# Antibody mutations at the interface with RatA

The target is the ribosome association toxin RatA from Rickettsia prowazekii.

Target sequence: MLSFQHTKILPYKPKKLFDLVWDIKSYPQFLPWCAAARIISENNQEVISELVIQLKGLSEKYNSRVINTITDNGIYLIDTVAISGPFEYLKSTWQFIPHSTGTELKFFINFKMTSVILDKLIGSYFTIATEKMILAFEKRAKEVIK

Starting Fv, with VH and VL each numbered sequentially: VH: QVQLQESGPGLVKPSETLSLTCTVSGFSVSDYFWHWVRQAPGKGLEWLGVIYDDGFALYNTPFTSRLTISVDTSKNQFSLKLSSVTAADTAVYYCARQDGISFDHWGQGTLVTVSS VL: EIVLTQSPDFQSVTPKEKVTITCRASQSVSKYLHWYQQKPDQSPKLLIKHASTLESGIPSRFSGSGSGTDFTLTINSLEAEDAATYYCQQSESDPLTFGQGTKLEIK

A model of the two together, with the target as the first chain:
């Protein structure tokens, strides 16, 4: 079982960051470990997507169900669960919380691979790869949000 | 080049409303977040609140019932109204631009005195 | 609310000497701490952002360090123009707060 959480204060409105993360089809343009992204189905609140992830010579493909929620107090949430692929389970949550300088961004991910060998191999790189993902989103935000 | 200029009455009577405007030149108010900060004579800096380009505002807790910050994009201005003032509200009031997560440009400040 | 406590409140210093000002937060602010300079009868001026990043146009004799609760502003070779009050400010938690200030004077 692998888990990561991260909190960051970013100088953009919650909706702007939400839109960036919700745009899953663009992930291969800026996430270094994401080789491909394909939308299987979508509506305003739900996306079924397929991602191809490449990390340290390993390549894995999985489908996920991605759901957004907007709370009454202006918090945007993106929840993801894996529905196919090499995971025994995968769950993640993005939170975009209004803050005086923009957004308090919170990210959580928890997963376990069905292969014990893959779980051990990914475990040694997981924290670094997740930190790089957060930095890649931050860099992308600076490039595309005005 | 970027200039922020506070304007408004320098003297306000107790129990009345303090009203200030920050006029921005060199940049659009729509491109940044904007803050009000004050400094009582001989004292430190106190953050009052922020306004986003779309009118969303957040206020420091002691001021939530008395403070309103607004933005007027057509005039490239944002404003502060502080109701029910007392002598404790006597201060130099600064407007400030947020760039990134800090305040990179400040107005010159305007002294507002609350006195009978 | 996060209280920022600066030390010292006041310091009289000789030009060309190294000056160190500290800021202690009542709880962790990660690296969301910034430093401002305020000369007499002037508005504040941003020096250091995000604990250690020097603002454009600020002389390299200024530097910042720290994370969590303990932060330091350093002036490596003090110039006469550096006589001012210095404030730290945190942006980790609402409401945004400033330290009480450190006044530097030149001997």
């Amino acid at each position: 079982m692998l888990s990561f959480q991260h909190t960051k204060i970013l100088p953009y409105k919650p909706k702007k960051l939400f839109d960036l993360v919700w745009d899953i089809k663009s992930y291969p343009q800026f996430l270094p470990w994401c080789a491909a992204a394909r939308i299987i189905s979508e509506n305003n609140q739900e996306v079924i997507s397929e991602l191809v992830i490449q990390l340290k010579g390993l390549s894995e493909k999985y489908n996920s169900r991605v759901i957004n929620t907007i709370t009454d107090n202006g918090i945007y949430l993106i929840d993801t669960v894996a529905i196919s692929g090499p995971f025994e389970y995968l769950k993640s949550t993005w939170q975009f919380i209004p803050h005086s300088t923009g957004t308090e961004l919170k990210f959580f991910i928890n997963f376990k691979m069905t292969s014990v060998i893959l779980d051990k191999l990914i475990g040694s790189y997981f924290t670094i790869a997740t930190e790089k993902m957060i930095l890649a989103f931050e860099k992308r935000a600076k490039e595309v949000i005005k | 080049q970027v200039q922020l200029q506070e304007s408004g009455p320098g003297l306000v009577k107790p129990s009345e409303t303090l009203s200030l405007t920050c006029t921005v030149s060199g940049f659009s108010v729509s491109d940044y977040f904007w803050h009000w900060v004050r400094q009582a004579p001989g004292k430190g800096l106190e953050w009052l609140g922020v306004i986003y380009d779309d009118g969303f505002a957040l206020y420091n807790t002691p001021f939530t019932s008395r403070l309103t910050i607004s933005v007027d994009t057509s005039k490239n201005q944002f404003s502060l109204k502080l109701s029910s003032v007392t002598a404790a509200d006597t201060a130099v009031y600064y407007c400030a631009r947020q760039d990134g997560i800090s305040f990179d440009h400040w107005g010159q400040g305007t002294l507002v005195t609350v006195s009978s | 609310e996060i209280v920022l406590t600066q030390s010292p409140d006041f310091q009289s210093v000789t030009p060309k000497e190294k000056v160190t000002i500290t800021c202690r937060a009542s709880q962790s602010v990660s690296k969301y701490l910034h430093w401002y300079q305020q000369k007499p009868d002037q508005s504040p001026k941003l020096l250091i952002k995000h604990a250690s990043t020097l603002e454009s146009g600020i002389p390299s004799r200024f530097s910042g360090s720290g994370s969590g609760t303990d932060f330091t502003l350093t002036i490596n070779s003090l110039e006469a123009e550096d006589a001012a009050t210095y404030y730290c400010q945190q942006s980790e938690s609402d409401p945004l707060t400033f330290g009480q200030g450190t006044k530097l004077e030149i001997k």

All structures and outcomes here are computed, so better and worse refer to predictions, not measured affinities.

## CDR-H2 and CDR-L3

The first mutant, VH Y52->D in CDR-H2, ranks lower than the starting design. The tyrosine lies against target K13 and hydrogen bonds to the backbone of target H99 and G102. Aspartate is probably too short to bridge these sites, and the antibody docks differently, with the new side chain against target K56.

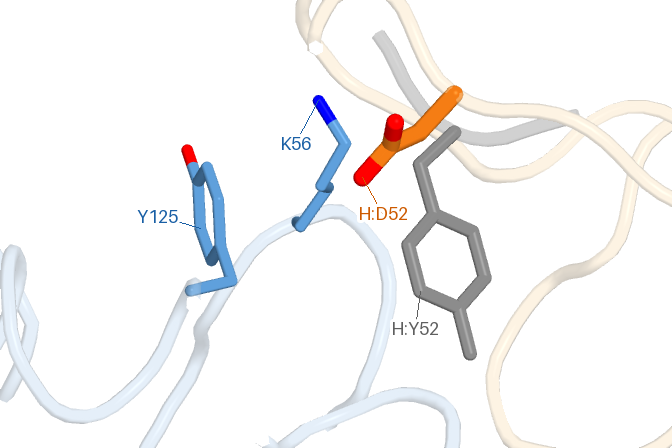
VH Y52->D near target K56 and Y125, with the old binder overlaid on the new pose, the old side chain gray, the new one orange and target residues blue. Only one of the repeated predictions is pictured each time, with dashes for its possible hydrogen bonds; some don't hold up in repeat predictions, and the text doesn't count them.

VH L58->G / VL E92->N is predicted to bind far worse. Both original residues meet target H99, the CDR-H2 leucine through packing and the CDR-L3 glutamate through its backbone. The mutant has no reliable pose. Glycine removes a packing surface and adds flexibility, but neither mutation is tested alone.

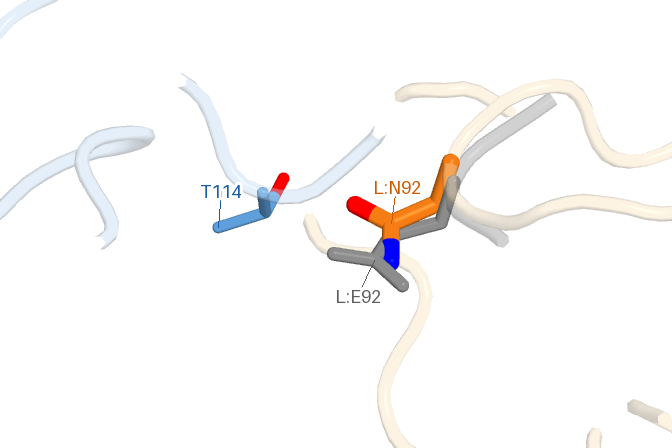
VL E92->N near target T114, with the old binder overlaid on the new pose.

At the same positions, VH L58->H / VL E92->F also ranks far lower. Rings now replace both neighbors of target H99, and again the docking is too uncertain to read. Since both mutants remove the leucine, they cannot show whether VL 92 needs glutamate.

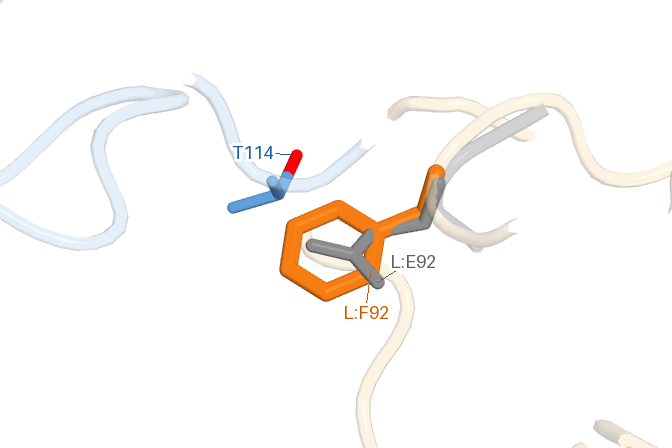
VL E92->F near target T114, with the old binder overlaid on the new pose.

## Around target S100, T101 and K13

VH Q98->Y in CDR-H3 comes out slightly behind in the prediction. Tyrosine still rests against target T101 but loses glutamine's hydrogen bond to its backbone. VH H35 gains a bond to the target S100 backbone, while the VH D54 salt bridge to target K13 and the VL Y32 bond to target I9 disappear. The bulkier ring may shift the fit a little.

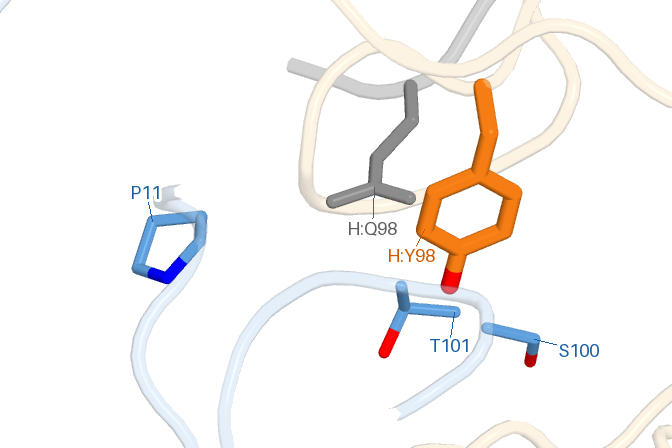
VH Q98->Y with target P11, S100 and T101.

For VH D54->Y in CDR-H2, the predicted effect is strongly negative. The aspartate joins VH D53 in pairing with the positive charge of target K13. With tyrosine, no dependable pose emerges, which could reflect the lost charge, the added bulk or both.

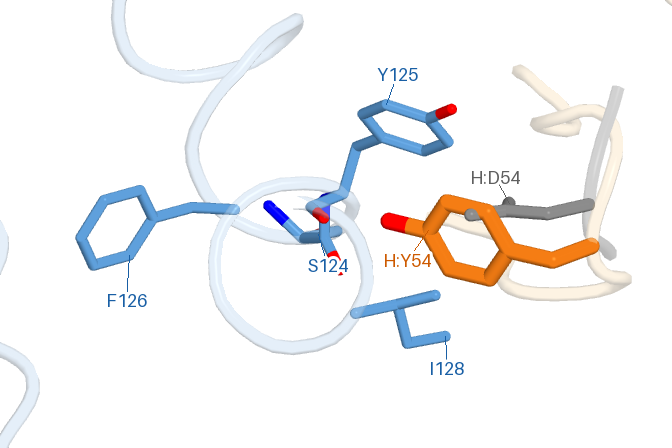
VH D54->Y near target S124, Y125, F126 and I128, with the old binder overlaid on the new pose.

VL D94->N in CDR-L3 is predicted to weaken binding greatly. Aspartate hydrogen bonds to both the backbone and side chain of target S100, whereas the mutant cannot be placed with confidence. Asparagine is nearly the same size but neutral, with a donor replacing an acceptor oxygen, so this site probably depends on precise polar chemistry.

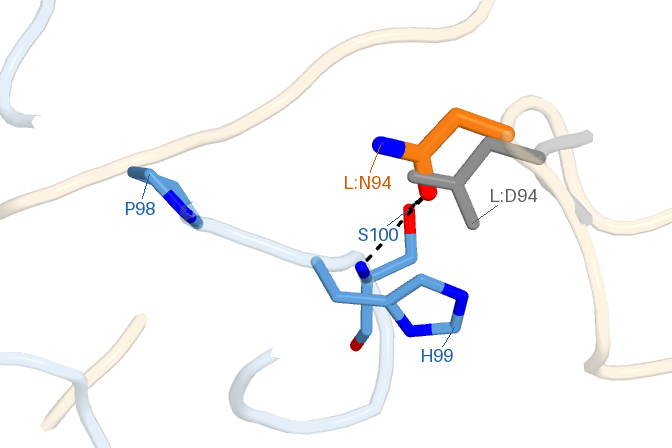
VL D94->N with target P98, H99 and S100.

VH Q98->L ranks about level with the starting design, which remains the current lead. Like tyrosine, leucine keeps the packing against target T101 and gives up the backbone bond. Contacts with target I9, P11 and K13 are also lost, but VH H35 engages target S100 and VH Y52 reaches target P14. These gains may offset the losses.

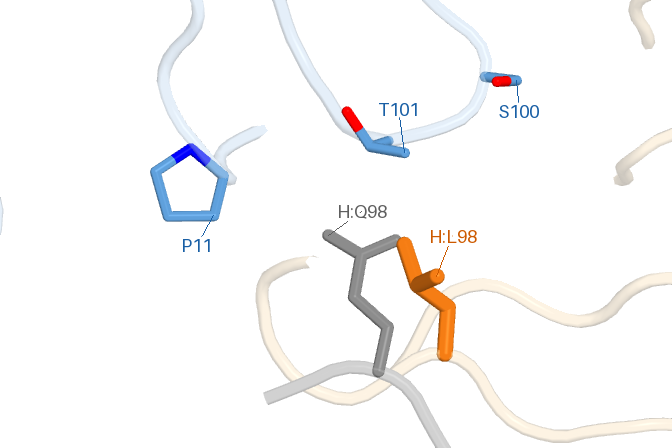
VH Q98->L with target P11, S100 and T101.

## The CDR-H2 aromatics

VH F56->Y is predicted to bind worse. Phenylalanine sits against target P98, a typical pairing of an aromatic ring with proline, while tyrosine only grazes target K13. The added hydroxyl seems to disturb the surrounding loop: VH D53 loses its salt bridge to target K13, VH Y52 its bond to target G102, and VH L58 its contact with target H99.

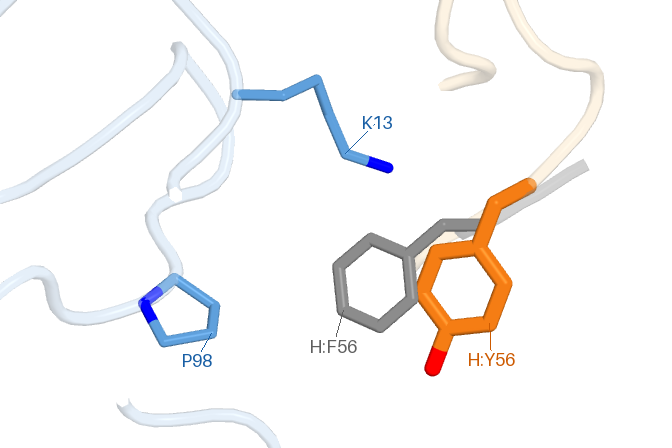
VH F56->Y with target K13 and P98.

VH Y52->L ranks slightly lower. Leucine cannot make the tyrosine's side-chain hydrogen bonds, and it ends up against target L121 and Y125 in another pose. That hydrophobic patch may explain the small penalty. Both replacements change the docking, suggesting that tyrosine helps fix the original orientation.

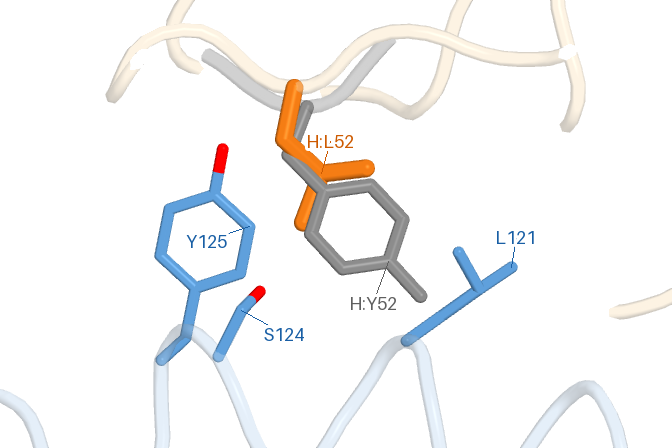
VH Y52->L near target L121, S124 and Y125, with the old binder overlaid on the new pose.

## CDR-H3 and the VL loops near target I9

VH F56->Y / VH I101->Q comes out ahead in the prediction and becomes the current lead. In CDR-H3, isoleucine touches target P11, whereas glutamine lies against target I9 and T101 and hydrogen bonds to the I9 backbone. An amide is a natural partner for a strand's exposed backbone. The new tyrosine only brushes target P98 and ranks lower on its own, so the glutamine probably supplies the gain.

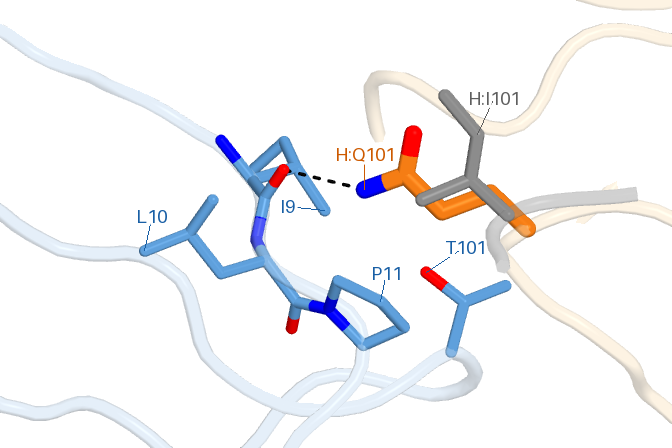
VH I101->Q with target I9, L10, P11 and T101.

On this lead, VH Q98->H / VL Y32->N is predicted to weaken binding. Histidine stays against target T101 without the backbone bond. In CDR-L1, tyrosine covers target I9 and bonds to its backbone, but the shorter asparagine makes no lasting contact. VH Q101 loses its bond to that strand too. A looser hold there is a plausible cause, though the mutations' effects cannot be separated.

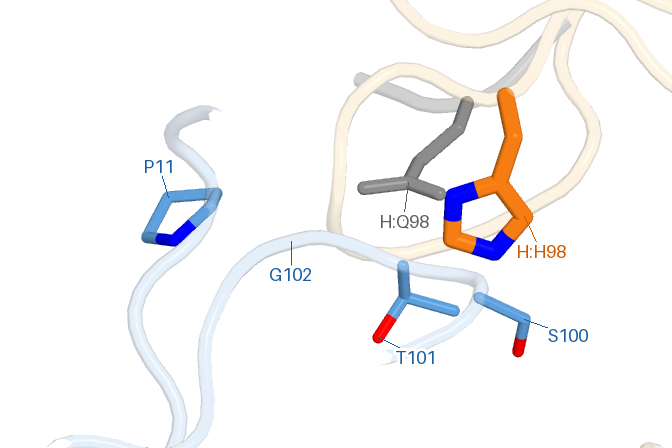
VH Q98->H with target P11, S100, T101 and G102.

VL E92->K ranks higher and is carried forward. Its backbone bond to target H99 persists, and lysine's long side chain adds packing against target I9. Charge reversal might also help, since the glutamate lies near target E104 in the starting design. That repulsion is not evident just before this mutation, however, so packing is the better supported explanation.

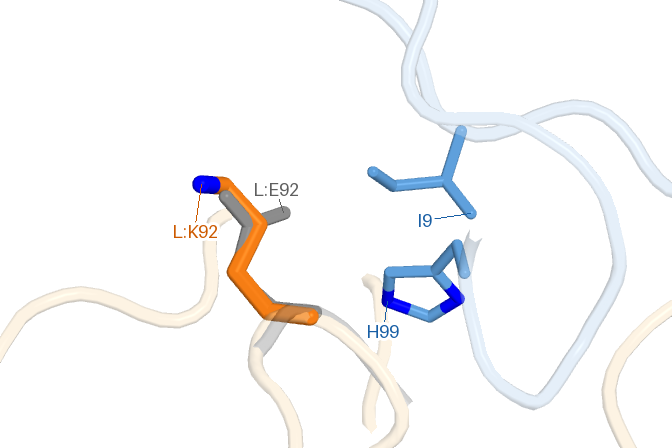
VL E92->K with target I9 and H99.

With VH Q101->R, the design falls far behind in the prediction. Arginine retains glutamine's contacts with target I9 and T101, adds a hydrogen bond to the latter and reaches target P11. VH D31 even gains a salt bridge to target K146. The contacts do not explain the drop, although confining a large charged group could carry a cost.

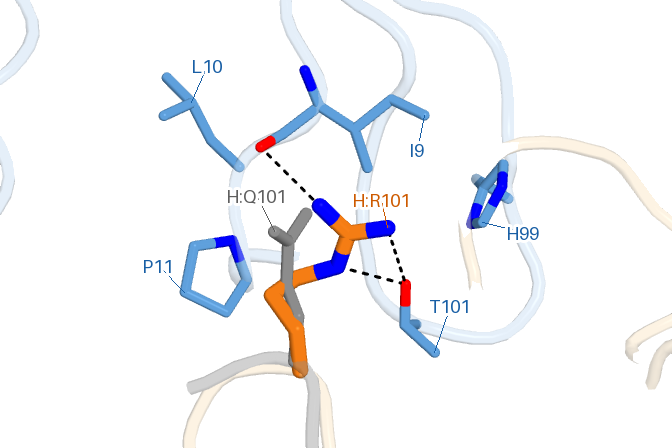
VH Q101->R with target I9, L10, P11, H99 and T101.

## CDR-H2 and the loops around target P98 to G102

VH D53->E is predicted to bind far worse. Glutamate keeps both the packing and the salt bridge with target K13. Elsewhere, VH Y52 loses its bond to target G102, while contacts appear with target Y12, P98 and H99. The extra methylene may strain the loop, but these changes do not clearly account for so large a penalty.

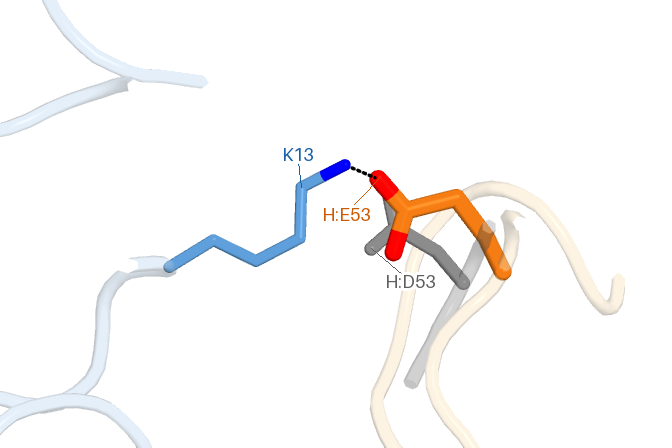
VH D53->E with target K13.

VH A57->T has a slightly positive predicted effect and joins the current lead. Neither residue makes a persistent contact with the target, but the adjacent VH Y56 now settles against target P98. The branched threonine may help indirectly by shaping CDR-H2.

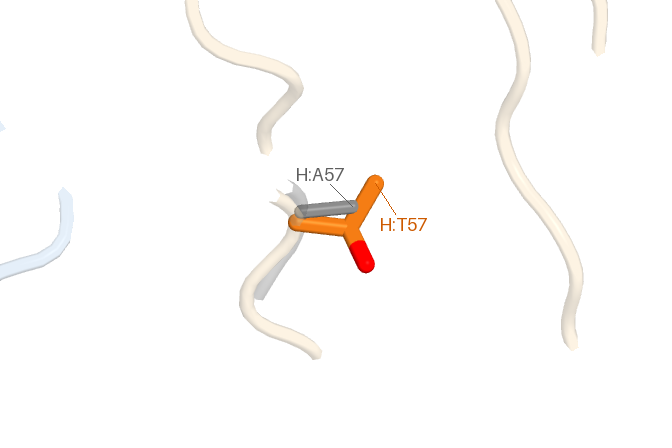
VH A57->T, with no target residue close enough to draw.

VH Y56->K / VL D94->E ranks far lower. It removes the ring beside target P98 and lengthens the acid that bonds to target S100, leaving no trustworthy pose. This fits the earlier sensitivity of VL D94, but either mutation could be responsible.

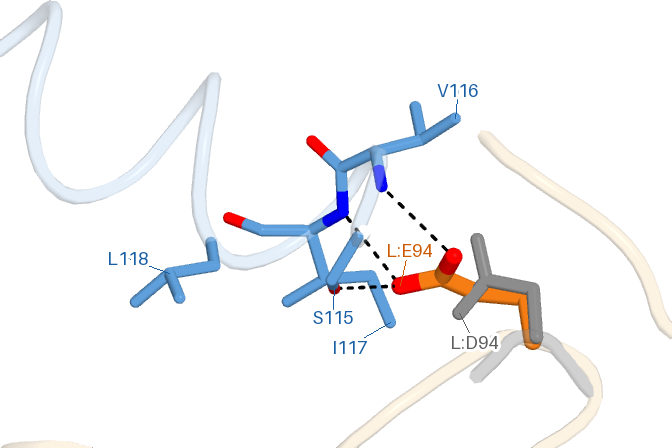
VL D94->E near target S115, V116, I117 and L118, with the old binder overlaid on the new pose.

VH G55->D / VH Q98->L leaves predicted binding about unchanged and is not kept. VH 55 has no stable target contact as glycine or aspartate. Leucine again touches target T101 without bonding to it. VH H35 gains a bond to the target S100 backbone and VH D31 one to target K146, perhaps balancing the loss of VH Y52's bonds to target H99 and G102.

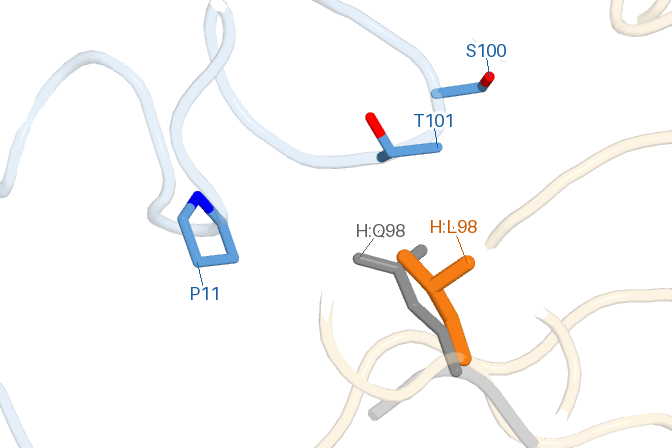
VH Q98->L with target P11, S100 and T101.

## The whole interface

The best design carries VH F56->Y / VH A57->T / VH I101->Q / VL E92->K. It ranks far higher than the start, and its interface is predicted with moderate confidence.

Final sequence: VH: QVQLQESGPGLVKPSETLSLTCTVSGFSVSDYFWHWVRQAPGKGLEWLGVIYDDGYTLYNTPFTSRLTISVDTSKNQFSLKLSSVTAADTAVYYCARQDGQSFDHWGQGTLVTVSS VL: EIVLTQSPDFQSVTPKEKVTITCRASQSVSKYLHWYQQKPDQSPKLLIKHASTLESGIPSRFSGSGSGTDFTLTINSLEAEDAATYYCQQSKSDPLTFGQGTKLEIK

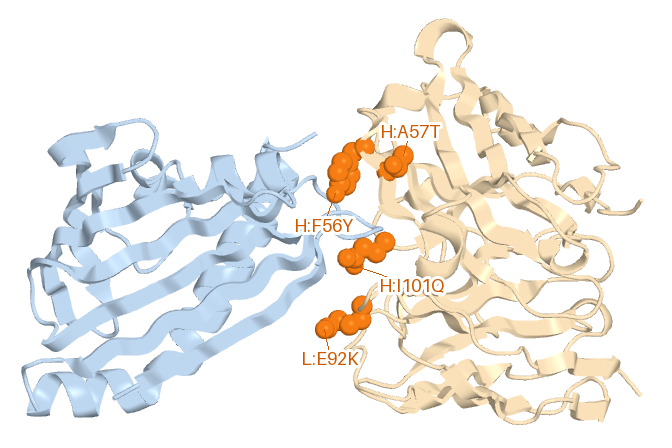
The final complex, with the target pale blue, the binder pale orange and side chains that differ from the start as orange spheres.

The predictions favor a binder that surrounds the target loop from H99 to G102. VH Y52 bonds to its backbone, VL D94 offers a short acid to target S100, and VH F33, W47, V50 and L58, together with VL L96, supply hydrophobic packing. Beside the loop, they favor aspartates at VH 53 and 54 for target K13 and an aromatic at VH 56 for target P98, perhaps supported by VH T57. At target I9, they favor a neutral amide at VH 101 and lysine at VL 92, alongside the retained VL Y32.

VH 98 is more forgiving, with glutamine and leucine ranking alike. The predictions argue against arginine at VH 101, replacing VH Y52, and altering the aspartates at VH 53, VH 54 and VL 94. Even changes as conservative as VH D53->E and VL D94->N carry large predicted penalties.